A tyrosine on one of the target's helices is the landmark of this site, and all three CDR loops of the starting nanobody touch it. The target is an XkdN-like phage tail assembly chaperone from Megasphaera. Every structure and every effect on binding described here is computed, not measured.

Target sequence: MNLVDALLAADADKITAKQTEDYEVKRLSKLLGVPFILHLQEIKFRRIKELQDMATKRKKGRAPEVDYMELAASCLAEGIANEEFNDPRVLKRFKATTKEDLFTKILTSGEVTKISEKIGDLSGMDKSEEEFEEVKN

Starting nanobody: QVQLVESGGGLVQPGGSLRLSCAASGFTFSDYAMNWYRQVPGQGLEWVTSIVFLYFRFYADSVKGRFTVSRDNPKSTVSLQMNSLKPEDTGVYYCMAENEENKTLKHWGQGTQVTVSS

Predicted starting complex, target first:
């Protein structure tokens, strides 16, 4: 069986599934009295490129102008799958206009750091590109 | 106080490899995008690569496919793996930290010399 035949026979849903991880924000669980659990998910390559491009203004021969806050917020919103954060009543309660805006208001900097590292790990973003280039030549 | 110290420079033959490192202290590393610049003889300061807090990587066209930037946030270090080096890559390489919320807040290292002999 060649590679094409194997791909055609495979379960497409399993091949294209996003890697996921549940992550508890313990501070918020304590404050709320219920488990505050984020459903973290992989950001696929095409989507990573889209988010990067949306936050970046490029000029030839110069460093890219990156809106780092836009990029970070977009990555958190994309990497956190919980649908409850799209609820208009929740957004209004915390004076947020978007899911992205909400996260910047309810999470501490340390929580953002930890959650982002988990999302990056799920997406392979925190791995050294060297791991993918260790084949010589 | 605030310090960025580059290391790993040296003399290498064309086609060779070097790994640069930049150790940071005196600021909250995860708040900063990390950058590599180089001063090439006879030319001005040239941007080489950037890596932001979330590991998005940006490369100048002249180094794409040859250079790889990485960061280790717990250790407050950024690294530059340089492969397939060319004489044109000769220069002093500087690490620069740029605050992601306030781009006017920047810190520069002292630089490390990379020489690619032809």
């Amino acid at each position: 069986m060649n590679l094409v035949d194997a791909l055609l026979a495979a379960d497409a849903d399993k091949i294209t599934a996003k890697q996921t991880e549940d992550y508890e924000v313990k501070r918020l669980s304590k404050l709320l009295g219920v488990p505050f659990i984020l459903h973290l998910q992989e950001i696929k390559f095409r989507r990573i490129k889209e988010l990067q491009d949306m936050a970046t203004k490029r000029k030839k021969g110069r460093a890219p102008e990156v809106d780092y806050m836009e990029l970070a917020a977009s990555c958190l919103a994309e990497g956190i799958a919980n649908e409850e954060f799209n609820d208009p009543r929740v957004l209004k309660r915390f004076k947020a206009t978007t899911k992205e805006d909400l996260f910047t208001k309810i999470l501490t900097s340390g929580e953002v750091t930890k959650i982002s590292e988990k999302i990056g790990d799920l997406s392979g973003m925190d791995k050294s590109e060297e791991e993918f280039e260790e084949v010589k030549n | 106080q605030v310090q960025l110290v580059e290391s790993g420079g040296g003399l290498v033959q064309p086609g060779g490899s070097l790994r640069l490192s930049c150790a940071a202290s005196g600021f909250t590393f995860s708040d900063y995008a990390m950058n590599w610049y180089r001063q090439v003889p006879g030319q001005g300061l040239e941007w080489v690569t950037s890596i932001v807090f979330l590991y998005f990587r940006f490369y100048a066209d002249s180094v794409k496919g040859r250079f790889t930037v990485s960061r280790d946030n717990p250790k407050s270090t950024v690294s530059l793996q340089m492969n397939s080096l060319k004489p044109e890559d000769t220069g002093v390489y500087y690490c620069m930290a740029e605050n992601e919320e306030n781009k006017t807040l920047k810190h520069w290292g002292q630089g490390t010399q990379v020489t690619v002999s032809s």

Numbering runs sequentially along each chain, without an antibody scheme. Each design is compared with the parent sequence, meaning the best so far.

Would a binder with serine in place of Leu54, glutamate in place of Phe58 and tyrosine in place of Glu100 outcompete the starting nanobody?

Result: Yes, by a large predicted margin, and it becomes the parent sequence. The pose shifts. In CDR2, Ser54 trades leucine's packing for a hydrogen bond to the target's Glu117, while Glu58 gives up some packing and forms a salt bridge with the target's Arg58. In CDR3, Tyr100 keeps contact with the target's Tyr68 and adds Thr113. No single edit can take the credit.

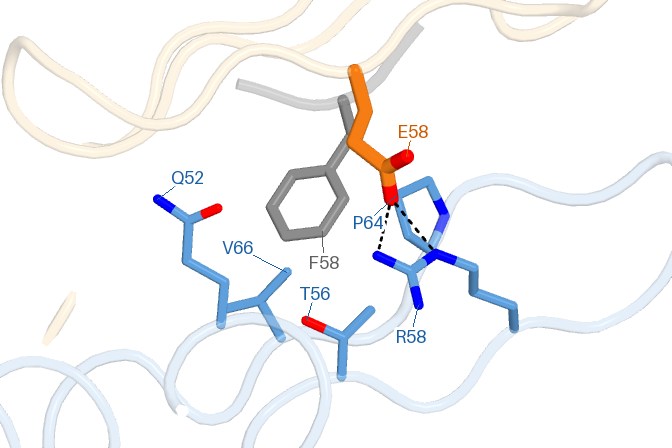
Glutamate in place of Phe58 near the target's Gln52, Arg58 and Pro64, with the old side chain gray, the new one orange and target residues blue. These views use one predicted model apiece and draw its polar contacts as dashes; only those that persist from model to model count as bonds in the text.

Do phenylalanine in place of Tyr55, glutamine in place of Glu98 and glutamate in place of Tyr100 improve binding, or are they a liability?

Result: Together they are a large predicted liability. In the parent sequence, Tyr55 hydrogen-bonds to the target's Ser116, Glu98 hydrogen-bonds to its Tyr68, and Tyr100 packs against its Tyr68 and Thr113. The edited binder cannot be placed reliably, so the cause is unresolved.

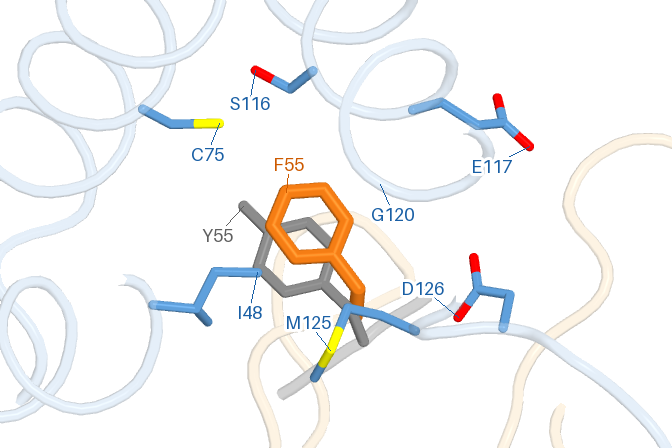
Phenylalanine in place of Tyr55 near the target's Ser116, Glu117 and Met125.

Does isoleucine in place of Leu105 damage the interface?

Result: No, predicted binding holds, and the parent sequence stays. Neither side chain at this CDR3 position keeps a lasting contact with the target.

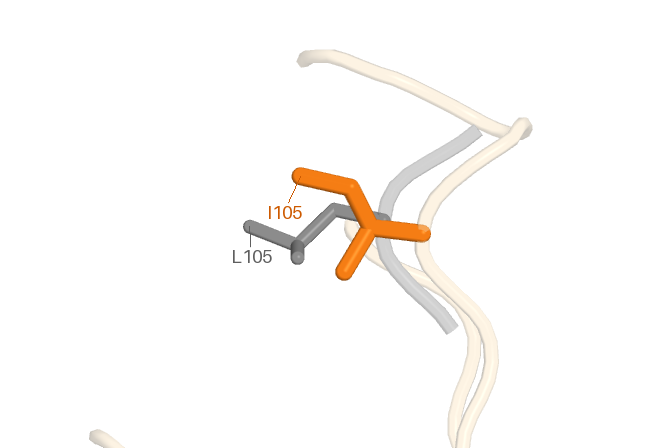
Isoleucine in place of Leu105, with no target residue near enough to draw.

Would phenylalanine in place of Tyr100 let the binder outcompete the parent sequence?

Result: Plausibly not; the predictions are evenly matched, so tyrosine stays. Both rings pack against the target's Tyr68 and Thr113, suggesting that the hydroxyl adds little in this pose.

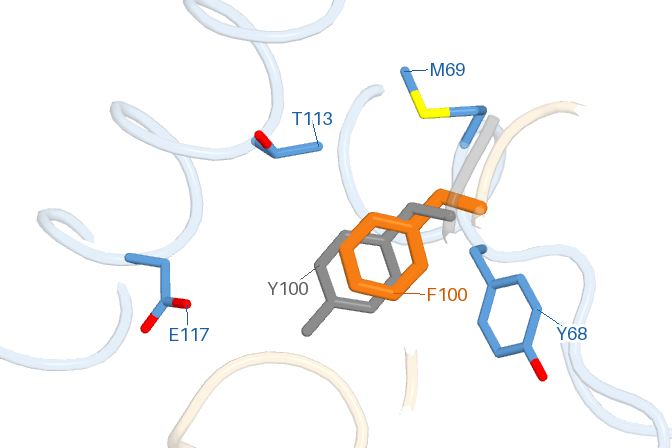
Phenylalanine in place of Tyr100 near the target's Tyr68 and Thr113.

Are leucine in place of Ala33, threonine in place of Phe53 and arginine in place of Ser54 an improvement or a liability?

Result: Neither; the set is predicted to be neutral and is not kept. As the pose shifts, CDR1 position 33 moves from the target's Tyr68 to its Val66. Thr53 retains only the target's Tyr68 from phenylalanine's broad patch, and Arg54 replaces a hydrogen bond to the target's Glu117 with a salt bridge to Asp121. Gains and losses may cancel.

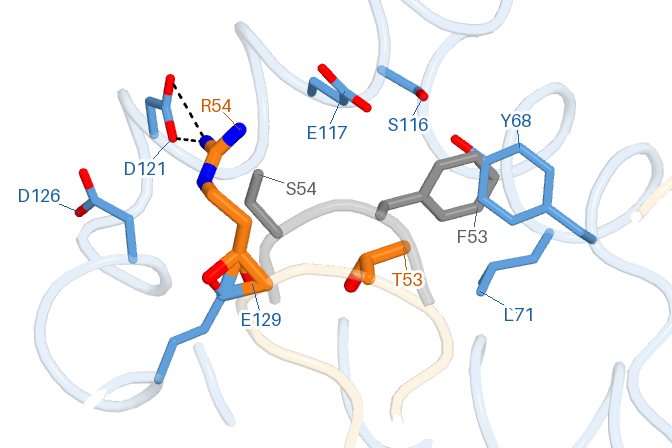
Threonine in place of Phe53 and arginine in place of Ser54 near the target's Tyr68, Glu117 and Asp121.

Does asparagine in place of Tyr100 damage the interface?

Result: Yes, predicted binding suffers. Asparagine still touches the target's Tyr68 but loses Thr113. Since phenylalanine matches tyrosine, a ring large enough to span both seems to be what matters.

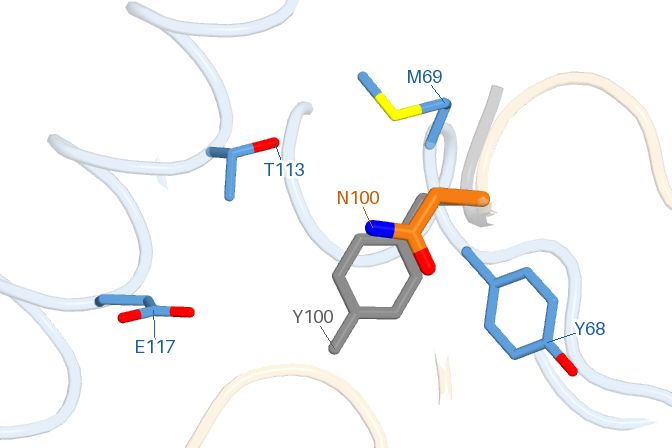
Asparagine in place of Tyr100 near the target's Tyr68 and Thr113.

Would a design with tyrosine in place of Ala33, methionine in place of Glu98 and tyrosine in place of Lys103 outcompete the parent sequence?

Result: No, it is predicted to lose heavily. All three original residues touch the target's Tyr68, and Lys103, in CDR3, also hydrogen-bonds to the target's backbone at Val66. No dependable pose emerges to show which edit is responsible.

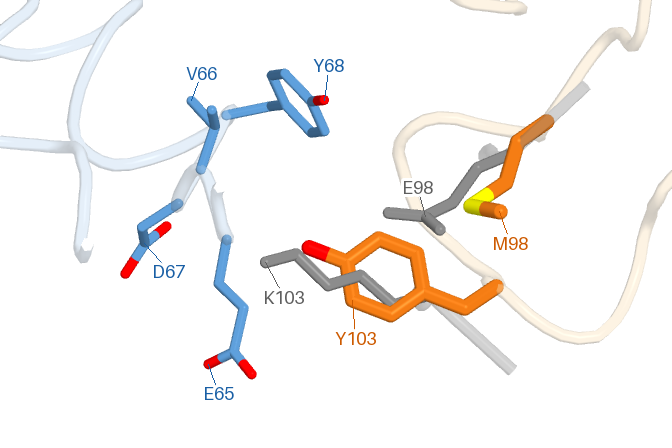
Tyrosine in place of Lys103 and methionine in place of Glu98 near the target's Val66 and Tyr68.

Does tyrosine in place of Phe53 improve binding, or is it a liability?

Result: It improves predicted binding and joins the parent sequence. This CDR2 ring still packs against the target's Tyr68, Leu71, Ala72, Thr113 and Glu117, and now also hydrogen-bonds to the backbone of Tyr68. The hydroxyl probably helps by adding a polar anchor without sacrificing packing.

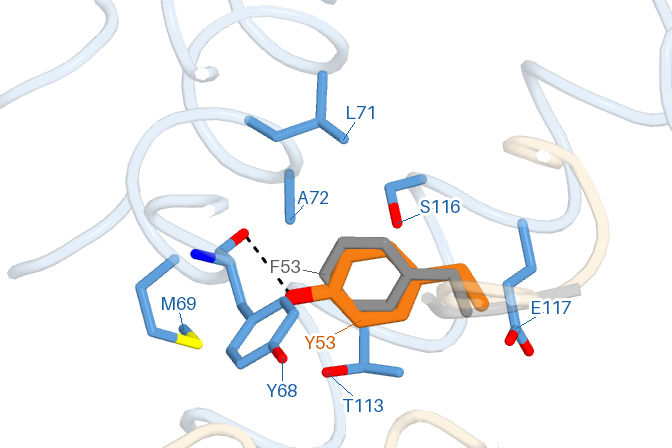
Tyrosine in place of Phe53 among the target's Tyr68, Leu71, Ala72 and Thr113.

Does leucine in place of Tyr55 damage the interface?

Result: No, it is predicted to benefit binding and is carried forward. Tyrosine hydrogen-bonds to the target's Ser116 and lies against residues including Leu71, Cys75 and Met125. With leucine the pose shifts, and the side chain meets the target's Ile43, Ile48, Gly120 and Ser123, while the binder's Tyr53 picks up the target's Ser116. A smaller, branched hydrocarbon may nest better against those isoleucines.

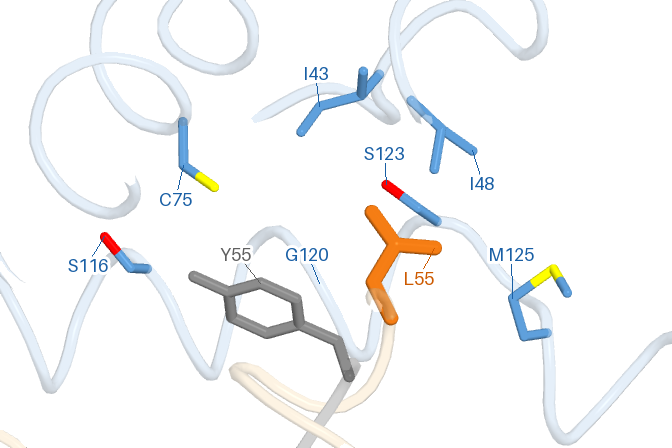
Leucine in place of Tyr55 near the target's Ile43, Ile48, Gly120 and Ser123.

Would tyrosine in place of Glu98 let the binder outcompete the parent sequence?

Result: No, it falls far behind in the prediction. The ring packs against the target's Tyr68, but glutamate's hydrogen bond to that residue disappears, and the binder's Tyr53 loses the target's Leu71. Packing apparently cannot replace a well-placed carboxylate.

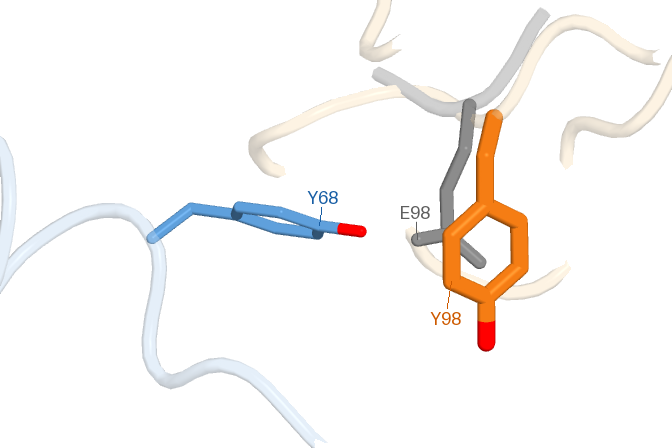
Tyrosine in place of Glu98 beside the target's Tyr68.

Do tyrosine in place of Ser54, valine in place of Glu98 and glutamine in place of Glu101 help binding, or are they a liability?

Result: They are a severe predicted liability. Tyr54 packs against the target's Glu117 and Asp126 but lacks serine's hydrogen bonds to Glu117. Val98 only grazes the target's Tyr68. In CDR3, Gln101 keeps a hydrogen bond to the target's Ser109 but loses the one to its Gly110 backbone. Any of these losses could contribute.

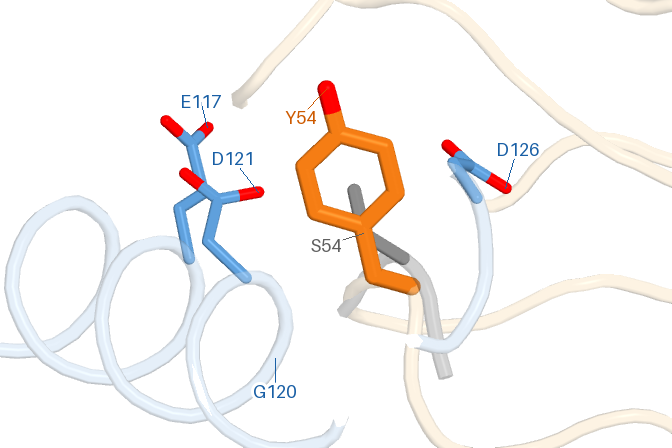
Tyrosine in place of Ser54 near the target's Glu117, Asp121 and Asp126.

Does tyrosine in place of Lys103, on its own, damage the interface?

Result: No, binding is expected to hold, and lysine stays. Tyrosine preserves the hydrogen bond to the target's Val66 backbone and the packing on Tyr68, and adds a bond to the Tyr68 backbone without evident gain. This hints that the earlier loss involving this edit owed more to positions 33 and 98, although the parent sequence has since changed.

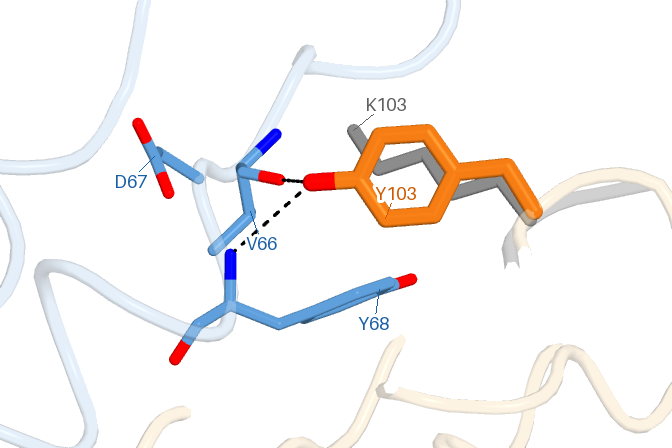
Tyrosine in place of Lys103 near the target's Val66, Asp67 and Tyr68.

Would a design with phenylalanine in place of Tyr53, glutamine in place of Glu58 and leucine in place of Tyr100 outcompete the parent sequence?

Result: No, it is predicted to lose by a wide margin. Phe53 lacks the bond to the target's Tyr68 backbone and retains only Ala72 and Ser116. Gln58 hydrogen-bonds to the target's Thr56 and Arg58 but, being uncharged, forms no salt bridge. Leu100 keeps the target's Tyr68 while losing Thr113 and Glu117. The weakening is widespread, and the blame cannot be divided.

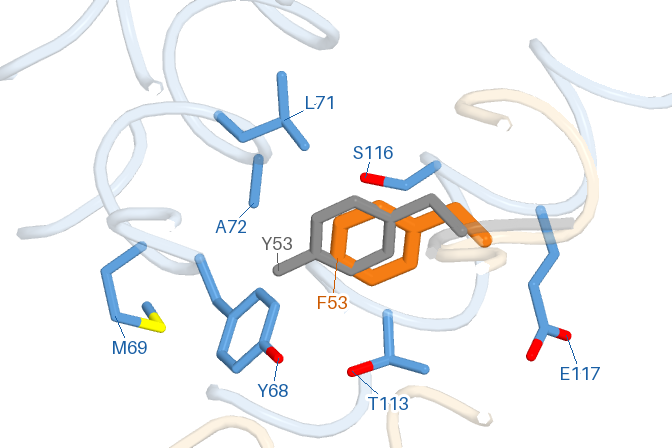
Phenylalanine in place of Tyr53 near the target's Tyr68, Ala72 and Ser116.

Does tyrosine in place of Phe56 improve binding, or is it a liability?

Result: It is a major predicted liability. This CDR2 phenylalanine sits among the target's Ile48, Gln52, Leu71 and Cys75. Tyrosine leaves Ile48 and Cys75 for Val66, and the binder's Tyr53 loses contacts too. The largely nonpolar pocket probably accommodates a hydroxyl poorly.

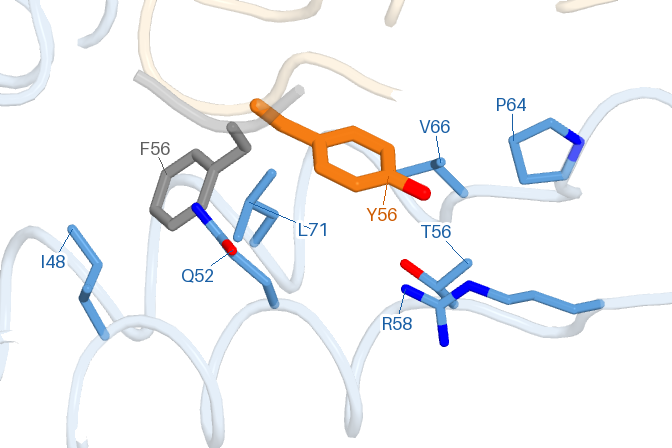
Tyrosine in place of Phe56 near the target's Ile48, Gln52, Val66 and Leu71.

Does aspartate in place of Glu101 damage the interface?

Result: Yes, binding is expected to suffer. Glutamate hydrogen-bonds to the target's Ser109 and Gly110 backbone, whereas aspartate merely brushes the target's Met69, Ser109 and Thr113. With the same charge but one carbon fewer, it appears to lack the reach.

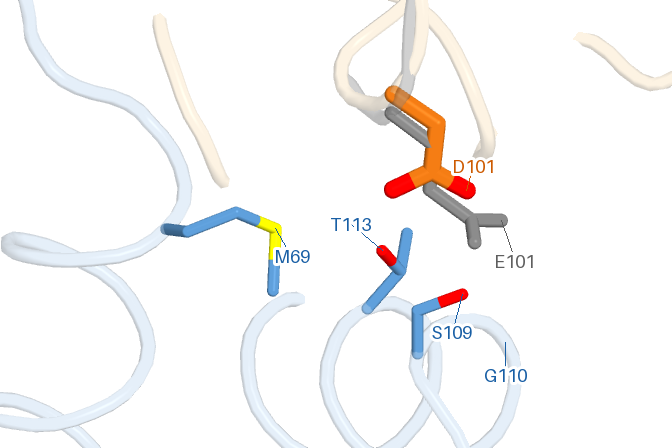
Aspartate in place of Glu101 near the target's Ser109, Gly110 and Thr113.

The best design overall carries Tyr53, Ser54, Leu55, Glu58 and Tyr100. Its interface is modelled with confidence, and its predicted binding is far better than that of the starting nanobody.

Final nanobody: QVQLVESGGGLVQPGGSLRLSCAASGFTFSDYAMNWYRQVPGQGLEWVTSIVYSLFREYADSVKGRFTVSRDNPKSTVSLQMNSLKPEDTGVYYCMAENYENKTLKHWGQGTQVTVSS

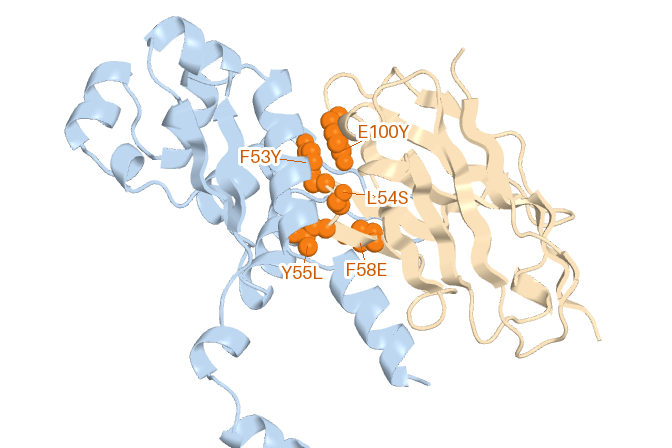
The final complex, with the target pale blue, the binder pale orange and side chains that differ from the start as orange spheres.

The predictions favor a binder that surrounds the target's Tyr68, with tyrosine at binder position 53 bonding to its backbone, glutamate at 98 hydrogen-bonding to it, and an aromatic ring at 100 spanning it and Thr113. They favor nonpolar side chains, leucine at 55 and phenylalanine at 56, against the patch around the target's Ile48. Glutamate at 101 supplies the length to reach the target's Ser109 and Gly110. Serine at 54 and glutamate at 58 complement the target's Glu117 and Arg58, though neither is tested alone. Positions 103 and 105 tolerate the edits tried. The changes to avoid, on these predictions, are replacing Glu98, adding a hydroxyl at 56, trading the ring at 100 for a small polar side chain, and shortening Glu101.